A binder for this site on superoxide dismutase faces a mixed chemical problem: the surface sets greasy and aromatic side chains among lysines, an arginine and a glutamate. Covering the nonpolar parts means also living beside those charges. The effects described here, structures and outcomes alike, are a structural model's predictions, plausible but untested by experiment.

Target sequence: MKQYTYKEMPFKTLNGISDKTNAIHHDKLYAGYVKKKDEIQEKLKGVVLDSANQTYSELRALKDAETFAVNGVYLHDIYFDSLGTDAKPHGEILKEIEKTWGTFENFKALMKACGMAARGWAVLSWDTFEQGLRIYTGDQHNQGGVWGALPVLTLDVYEHAYFIDFGSDRGAYIDTWFQNLHWDRIEKRFKVYKKCSL

Starting minibinder, 77 residues: GDYRDVSDEELQALFDRLAAFFGQDDPDYEAMFQVARDFLEKHDLTPKELVLRAAEGDDAEYLELLFRVIQEMRRHQ

Here is the predicted structure of the unmutated complex.
């Protein structure tokens, strides 16, 4: 199995989300998740199995940390890959959004509300069981994910995504985030995921 | 003040104290917040300035710890 590796940031700058924030978020925090994912998966190769226990064991601690680090990598990759333009929504993803919520504005209102409600992530997902779009929230990198739902667009609402630029004003951050979305990359990801049928 | 004046030793001591709280089964969050507030007050810093100082270091774990403290403070408001 090929190891999933560090991805370069796919844009140079954003509007309203500072270069300092992006450098810290990608070059330090995201890079840290990649490093920790590799470290944890290496430690798992030698972990003692016989003492596994749901209250506490090294295996349990490593498995919990694994999903935190791995989802930290994947959710951030999608977050960064979805940014970098001021282009308007378009493509099959827009048609599916409008089919699902009537208007893009209805989707935008719901996604923002989910971002205000979540402690970690709001995720526009392709649900492979129902074959439709849903927004799921998660309070940590490894909490709230729906097994069988593929993350089309991830909104990071951890404070590290916005605190330097926006302080406590998460609402203003989310408005700014919408203005930076790279709809061609979101469309490409959606088209791949839409082909997944259960 | 100027967050660049916070020494590496002072910053390390802060992170060691904060990390100890998260090593406990049931962290005393109010005591942890007071440690953070005292440090900010001592150095006349905002939380943003402390984040910027921590970002000058190479240890992503310390940055994540600091953001986790900020997140927990917001939860307990």
């Amino acid at each position: 199995m090929k190891q999933y590796t560090y991805k370069e940031m796919p844009f140079k700058t954003l509007n309203g989300i500072s270069d300092k924030t992006n450098a810290i978020h990608h070059d330090k925090l995201y890079a840290g998740y990649v490093k920790k994912k590799d470290e944890i998966q290496e430690k798992l190769k030698g972990v003692v199995l016989d003492s596994a226990n749901q209250t506490y064991s090294e295996l349990r601690a490593l498995k919990d940390a694994e999903t935190f680090a791995v989802n930290g990598v994947y959710l951030h990759d999608i977050y960064f890959d979805s940014l970098g333009t001021d282009a308007k929504p378009h493509g099959e993803i827009l048609k599916e959004i409008e089919k699902t919520w009537g208007t893009f504005e209805n989707f935008k209102a719901l996604m923002k509300a989910c971002g205000m409600a979540a402690r970690g992530w709001a995720v526009l997902s392709w649900d492979t069981f129902e074959q439709g779009l849903r927004i799921y929230t998660g309070d940590q990198h490894n909490q709230g994910g729906v097994w069988g739902a593929l993350p089309v667009l991830t909104l990071d609402v951890y404070e590290h995504a916005y605190f330097i630029d926006f302080g406590s004003d998460r609402g203003a951050y989310i408005d700014t985030w919408f203005q930076n979305l790279h709809w061609d990359r979101i469309e490409k990801r959606f088209k791949v995921y839409k082909k997944c049928s259960l | 003040g100027d967050y660049r004046d916070v020494s590496d030793e002072e910053l390390q001591a802060l992170f060691d104290r904060l990390a100890a709280f998260f090593g406990q089964d049931d962290p005393d969050y109010e005591a942890m917040f007071q440690v953070a507030r005292d440090f900010l007050e001592k150095h006349d810093l905002t939380p943003k300035e402390l984040v910027l100082r921590a970002a000058e270091g190479d240890d992503a774990e310390y940055l994540e710890l600091l953001f986790r403290v900020i997140q927990e403070m917001r939860r307990h408001q």

The binder meets the target through its third and fourth helices and the loop between them. Each variant is built on, and compared with, the best design so far, called the incumbent.

## Variant 1

Problem: What follows from putting methionine in place of the binder's Pro47 and aspartate in place of Glu64?

Solution: The pair is computed to be favorable and becomes the incumbent. Met47 rests on the target's Phe163, as proline did. Glu64 lay against the target's Leu29 and Tyr33 and hydrogen-bonded to Tyr33 and His160, whereas the shorter aspartate only grazes Leu29. These contacts do not explain the gain, and neither change can be credited alone.

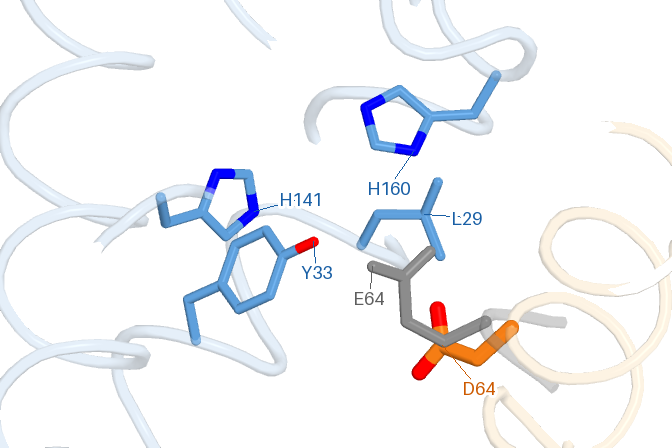
Aspartate (orange) in place of Glu64 (gray), with target residues Leu29, Tyr33, His141 and His160 in blue. In every panel, a dashed line is a polar contact in that particular model; the text goes by what most predictions agree on, which may be fewer bonds.

## Variant 2

Problem: How does aspartate fare in place of the binder's Gln71, in helix 4?

Solution: It is computed to be unfavorable and is dropped. Glutamine hydrogen-bonded to the backbone of the target's Arg119 and leaned on Glu159. Aspartate loses that bond and brings a negative charge near Glu159, so repulsion is a likely cause.

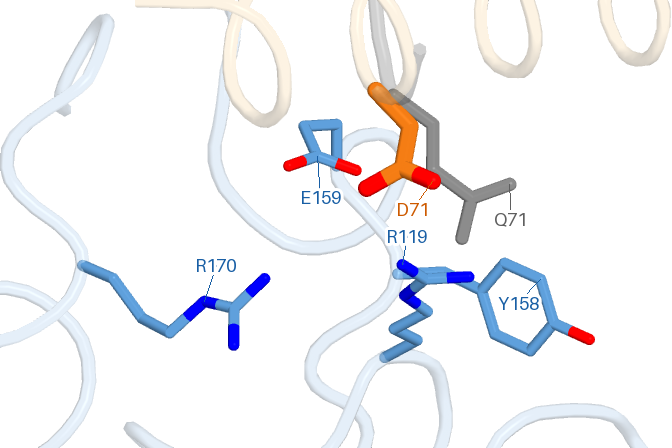
Aspartate in place of Gln71, with the target's Arg119, Tyr158, Glu159 and Arg170.

## Variant 3

Problem: What does tyrosine do in place of the binder's Leu52, in helix 3?

Solution: The change is computed to be about neutral, so the incumbent stays. Leucine touched the target's Lys20, and the larger ring also reaches Ile164. Elsewhere, the binder's Arg74 loses a hydrogen bond to the target's Ser168 backbone, which may offset the added contact.

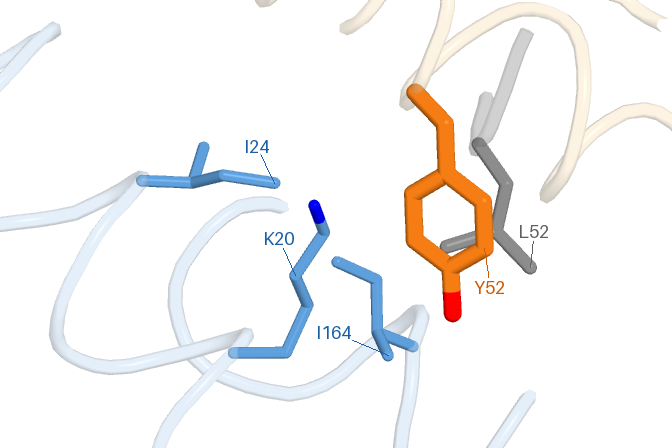
Tyrosine in place of Leu52, with the target's Lys20, Ile24 and Ile164.

## Variant 4

Problem: Suppose threonine stands in place of the binder's Phe67, in helix 4. What happens?

Solution: The result is computed to be strongly unfavorable, and phenylalanine stays. Its ring lay across the target's Leu29, Glu159 and His160. With threonine, no reliable binding arrangement is predicted, suggesting that a small, polar side chain cannot fill this central space.

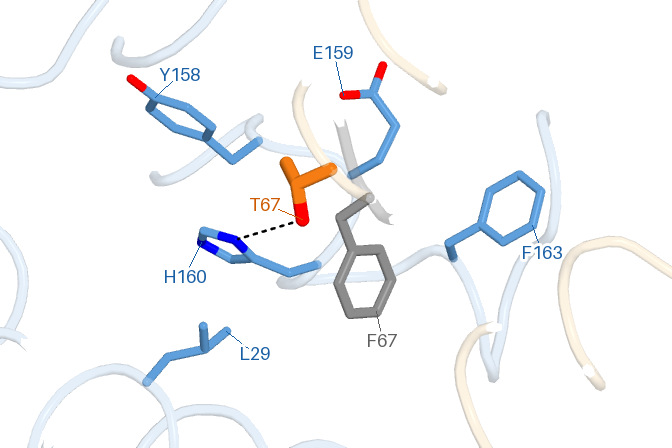
Threonine in place of Phe67, with the target's Leu29, Glu159, His160 and Phe163.

## Variant 5

Problem: The binder takes alanine in place of Met47, histidine in place of Lys48 and lysine in place of Arg75. What is the net effect?

Solution: The set is computed to be roughly neutral and is not kept. Ala47 still touches the target's Phe163, and Lys75 still touches Arg119. Lys48 lay on the target's Ile164 and bonded to its backbone; histidine bonds to the backbones of Phe163, Ile164 and Gly167. The binder shifts, however, and its Ala55 leaves the target's Ile24 and Lys28 while its Asp58 pairs with Lys20. Gains and losses appear to cancel.

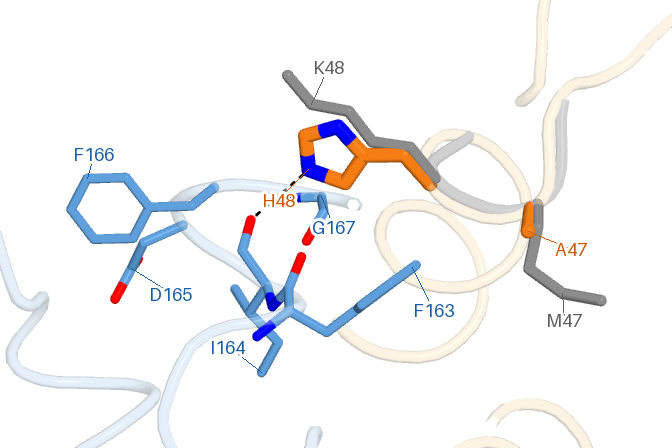
Histidine in place of Lys48 and alanine in place of Met47, with the old binder overlaid on the new pose beside target residues Phe163 through Gly167.

## Variant 6

Problem: What comes of alanine in place of the binder's Gln71?

Solution: Alanine is computed to be favorable and is carried forward. It gives up the hydrogen bond to the target's Arg119 backbone and only brushes Glu159. Perhaps that bond did not repay the cost of confining a long polar side chain.

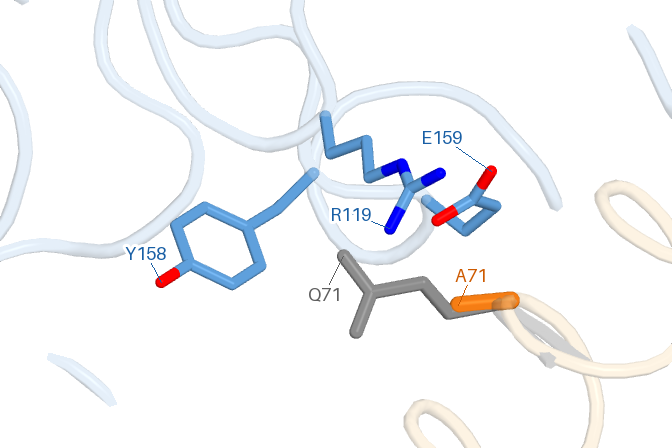
Alanine in place of Gln71, with the target's Arg119, Tyr158 and Glu159.

## Variant 7

Problem: How does isoleucine compare in place of the binder's Arg74, late in helix 4?

Solution: This change is computed to be favorable and joins the incumbent. Arginine bonded to the target's Ser168 backbone but pressed against Arg170, another positive charge. Isoleucine nestles against Glu159 and Ser168, probably relieving repulsion while still covering the surface.

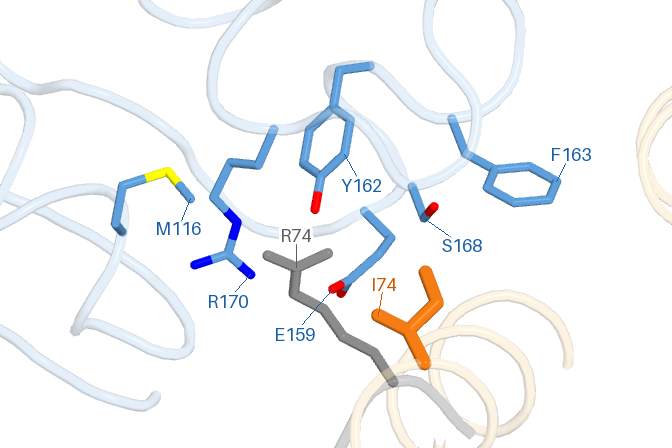
Isoleucine in place of Arg74, with the target's Glu159, Phe163, Ser168 and Arg170.

## Variant 8

Problem: What is the effect of glutamine in place of the binder's Leu63, early in helix 4?

Solution: Glutamine is computed to be unfavorable, so leucine remains. Leucine sat against the target's Lys28 and Leu29, while glutamine touches Ile24 instead. A polar amide is presumably a poorer partner for leucine and the hydrocarbon stem of lysine.

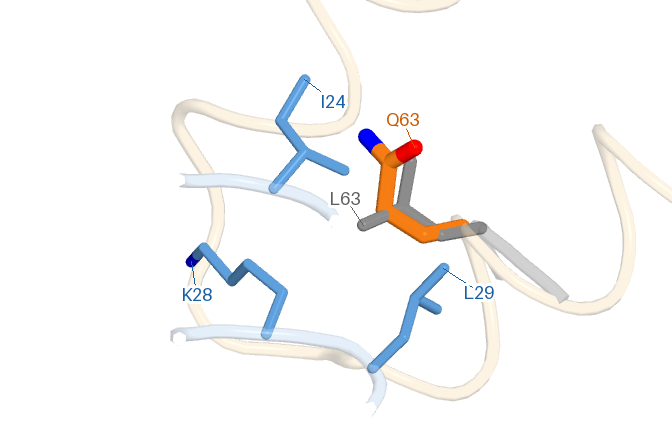
Glutamine in place of Leu63, with the target's Ile24, Lys28 and Leu29.

## Variant 9

Problem: What results when the binder has leucine in place of Phe15, tyrosine in place of Leu52 and serine in place of Ala60?

Solution: The combination is computed to be favorable, and all three changes are kept. Position 15, in helix 1, has no lasting target contact either way. Tyr52 again adds the target's Ile164 to Lys20. Ser60 skims the target's Lys28 and Leu29, as alanine did, and now Gly32 too, while the binder's Asp64 gains a hydrogen bond to Tyr33. Tyrosine alone was neutral earlier, so the gain probably involves its companions or the altered background.

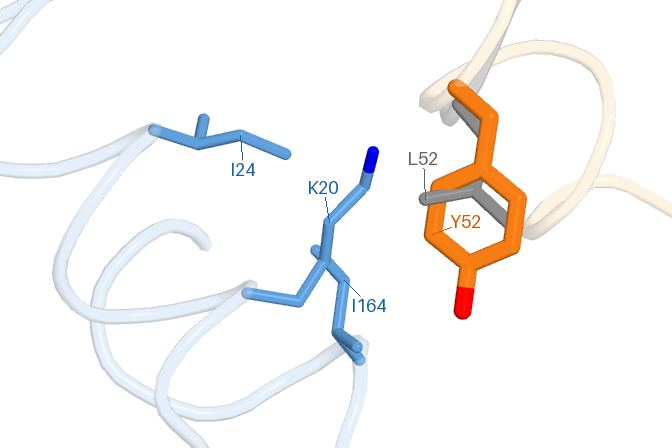
Tyrosine in place of Leu52, shown with the target's Lys20, Ile24 and Ile164.

## Variant 10

Problem: What happens with valine in place of the binder's Ala71?

Solution: Valine is computed to be strongly unfavorable and is discarded. Both residues touch the target's Glu159, but the binder's Phe67 now loses Leu29 and its Asp64 loses the bond to Tyr33. A branched side chain, also less suited to a helix, may nudge helix 4 out of position.

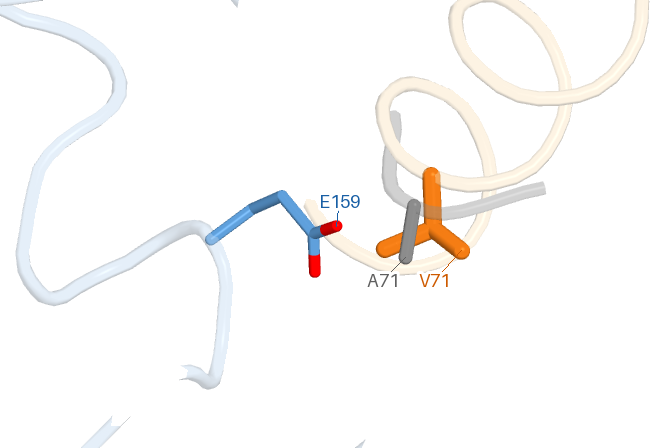
Valine in place of Ala71, with the target's Glu159.

## Variant 11

Problem: How does the binder fare with phenylalanine in place of Tyr52, arginine in place of Glu61 and leucine in place of Asp64?

Solution: Together they are computed to be highly unfavorable, and none is kept. The binder shifts, and none of the new residues holds a consistent target contact. Gone are Tyr52's contacts with the target's Lys20 and Ile164, Glu61's salt bridge to Lys36, and Asp64's bond to Tyr33. Reversing the charge facing Lys36 plausibly hurts, but its share cannot be separated.

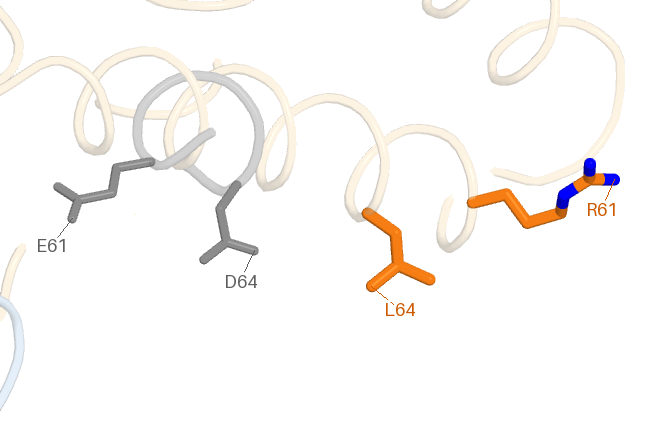
Leucine in place of Asp64 and arginine in place of Glu61, with the old binder overlaid on the new pose and no target residue near enough to draw.

## Variant 12

Problem: What does leucine do in place of the binder's Ile70, in helix 4?

Solution: The swap is computed to be unfavorable, and the incumbent stands. Both isomers touch the target's Phe163, and the binder's Ile74 now does too. However, the binder's Met47 loses Phe163 and its Val51 loses Ile164, suggesting that the different branching unsettles neighboring helix 3.

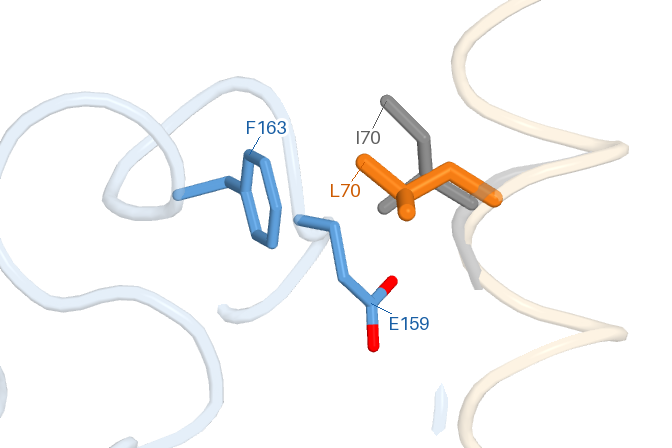
Leucine in place of Ile70, with the target's Glu159 and Phe163.

## Variant 13

Problem: What follows from aspartate in place of the binder's Leu63 and leucine in place of Phe67?

Solution: This pair is computed to be strongly unfavorable and is set aside. The original residues together covered the target's Lys28, Leu29, Glu159 and His160; without them, the model cannot place the binder with confidence. Adding charge and removing the ring could both disrupt this patch, though neither is tested alone.

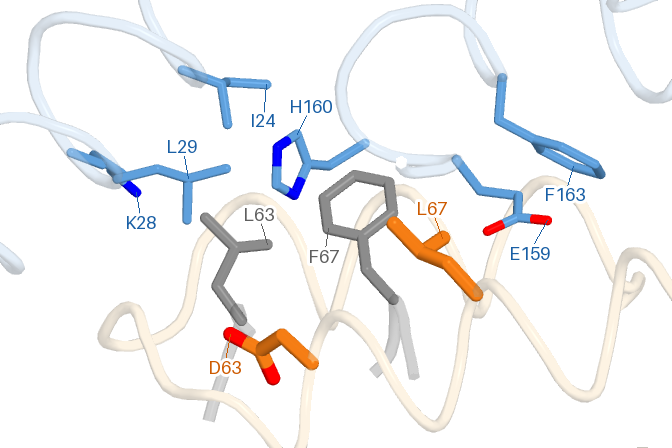
Leucine in place of Phe67 and aspartate in place of Leu63, with the target's Lys28, Leu29, Glu159 and His160.

## Variant 14

Problem: What comes of proline in place of the binder's Asp28 and arginine in place of Lys48?

Solution: The outcome is computed to be essentially neutral, and neither is adopted. Position 28 lies in a loop with no lasting target contact. Arginine, long and positive like lysine, keeps both the contact with the target's Ile164 and the bond to its backbone.

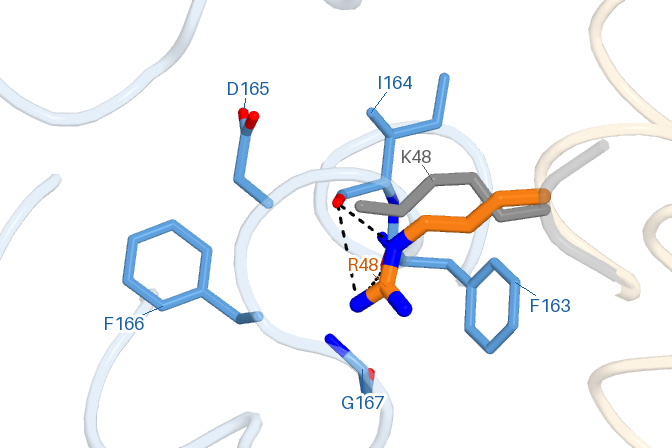
Arginine in place of Lys48, with target residues Phe163 through Gly167.

## Variant 15

Problem: What is the effect of serine in place of the binder's Tyr52 and glutamine in place of Glu61?

Solution: These changes are computed to be strongly unfavorable and are not kept. Serine hydrogen-bonds to the target's Lys20 but loses the ring's cover of Lys20 and Ile164. Uncharged glutamine forfeits the salt bridge to Lys36. Either loss could be responsible.

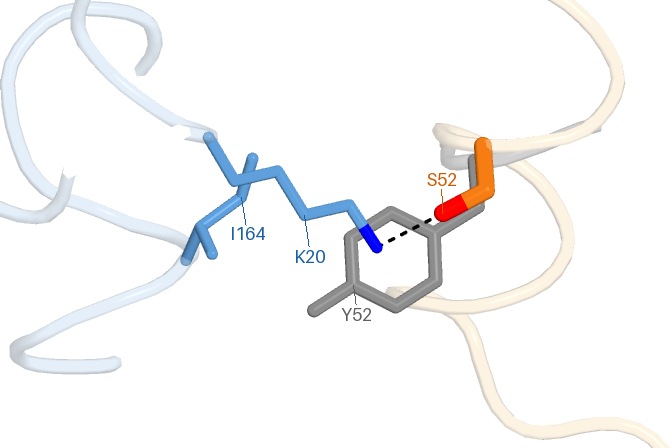
Serine in place of Tyr52, with the target's Lys20 and Ile164.

## The resulting design

The best design overall is variant 9, computed to be far more favorable than the start, with a confidently predicted interface. It carries Leu15, Met47, Tyr52, Ser60, Asp64, Ala71 and Ile74.

Final sequence: GDYRDVSDEELQALLDRLAAFFGQDDPDYEAMFQVARDFLEKHDLTMKELVYRAAEGDDSEYLDLLFRVIAEMIRHQ

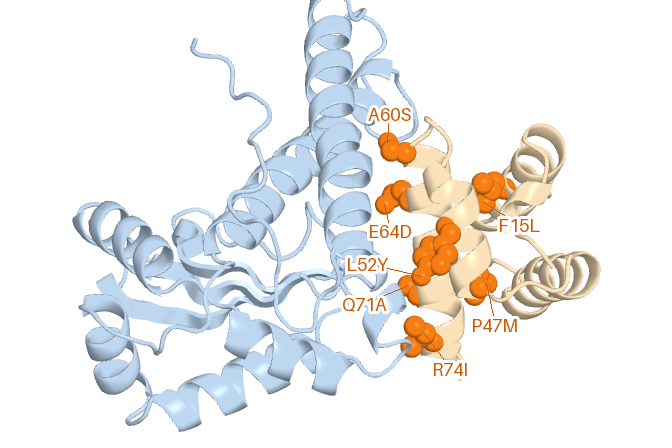
The final complex, with the target in pale blue, the binder in pale orange and side chains that differ from the start as orange spheres.

## What this target wants

The predictions favor a nonpolar core on the binder's helix 4: an aromatic ring at 67 over the target's Leu29, Glu159 and His160, leucine at 63 beside Lys28 and Leu29, and isoleucine at 70 against Phe163. Position 71 does best small and uncharged, and 74 nonpolar.

On helix 3, binder residues 47, 48, 51 and 52 cover the target's Phe163, Ile164 and Lys20. Lysine or arginine serves at 48, and leucine or tyrosine at 52. The backbones of binder residues 55 and 57 bond to the target's Lys28. An acid at 61 facing Lys36 and aspartate at 64 facing Tyr33 seem worth keeping, though they were only replaced alongside other changes.

The predictions argue against polar replacements at 63 or 67, aspartate or valine at 71, leucine at 70, and a positive charge at 74 beside the target's Arg170.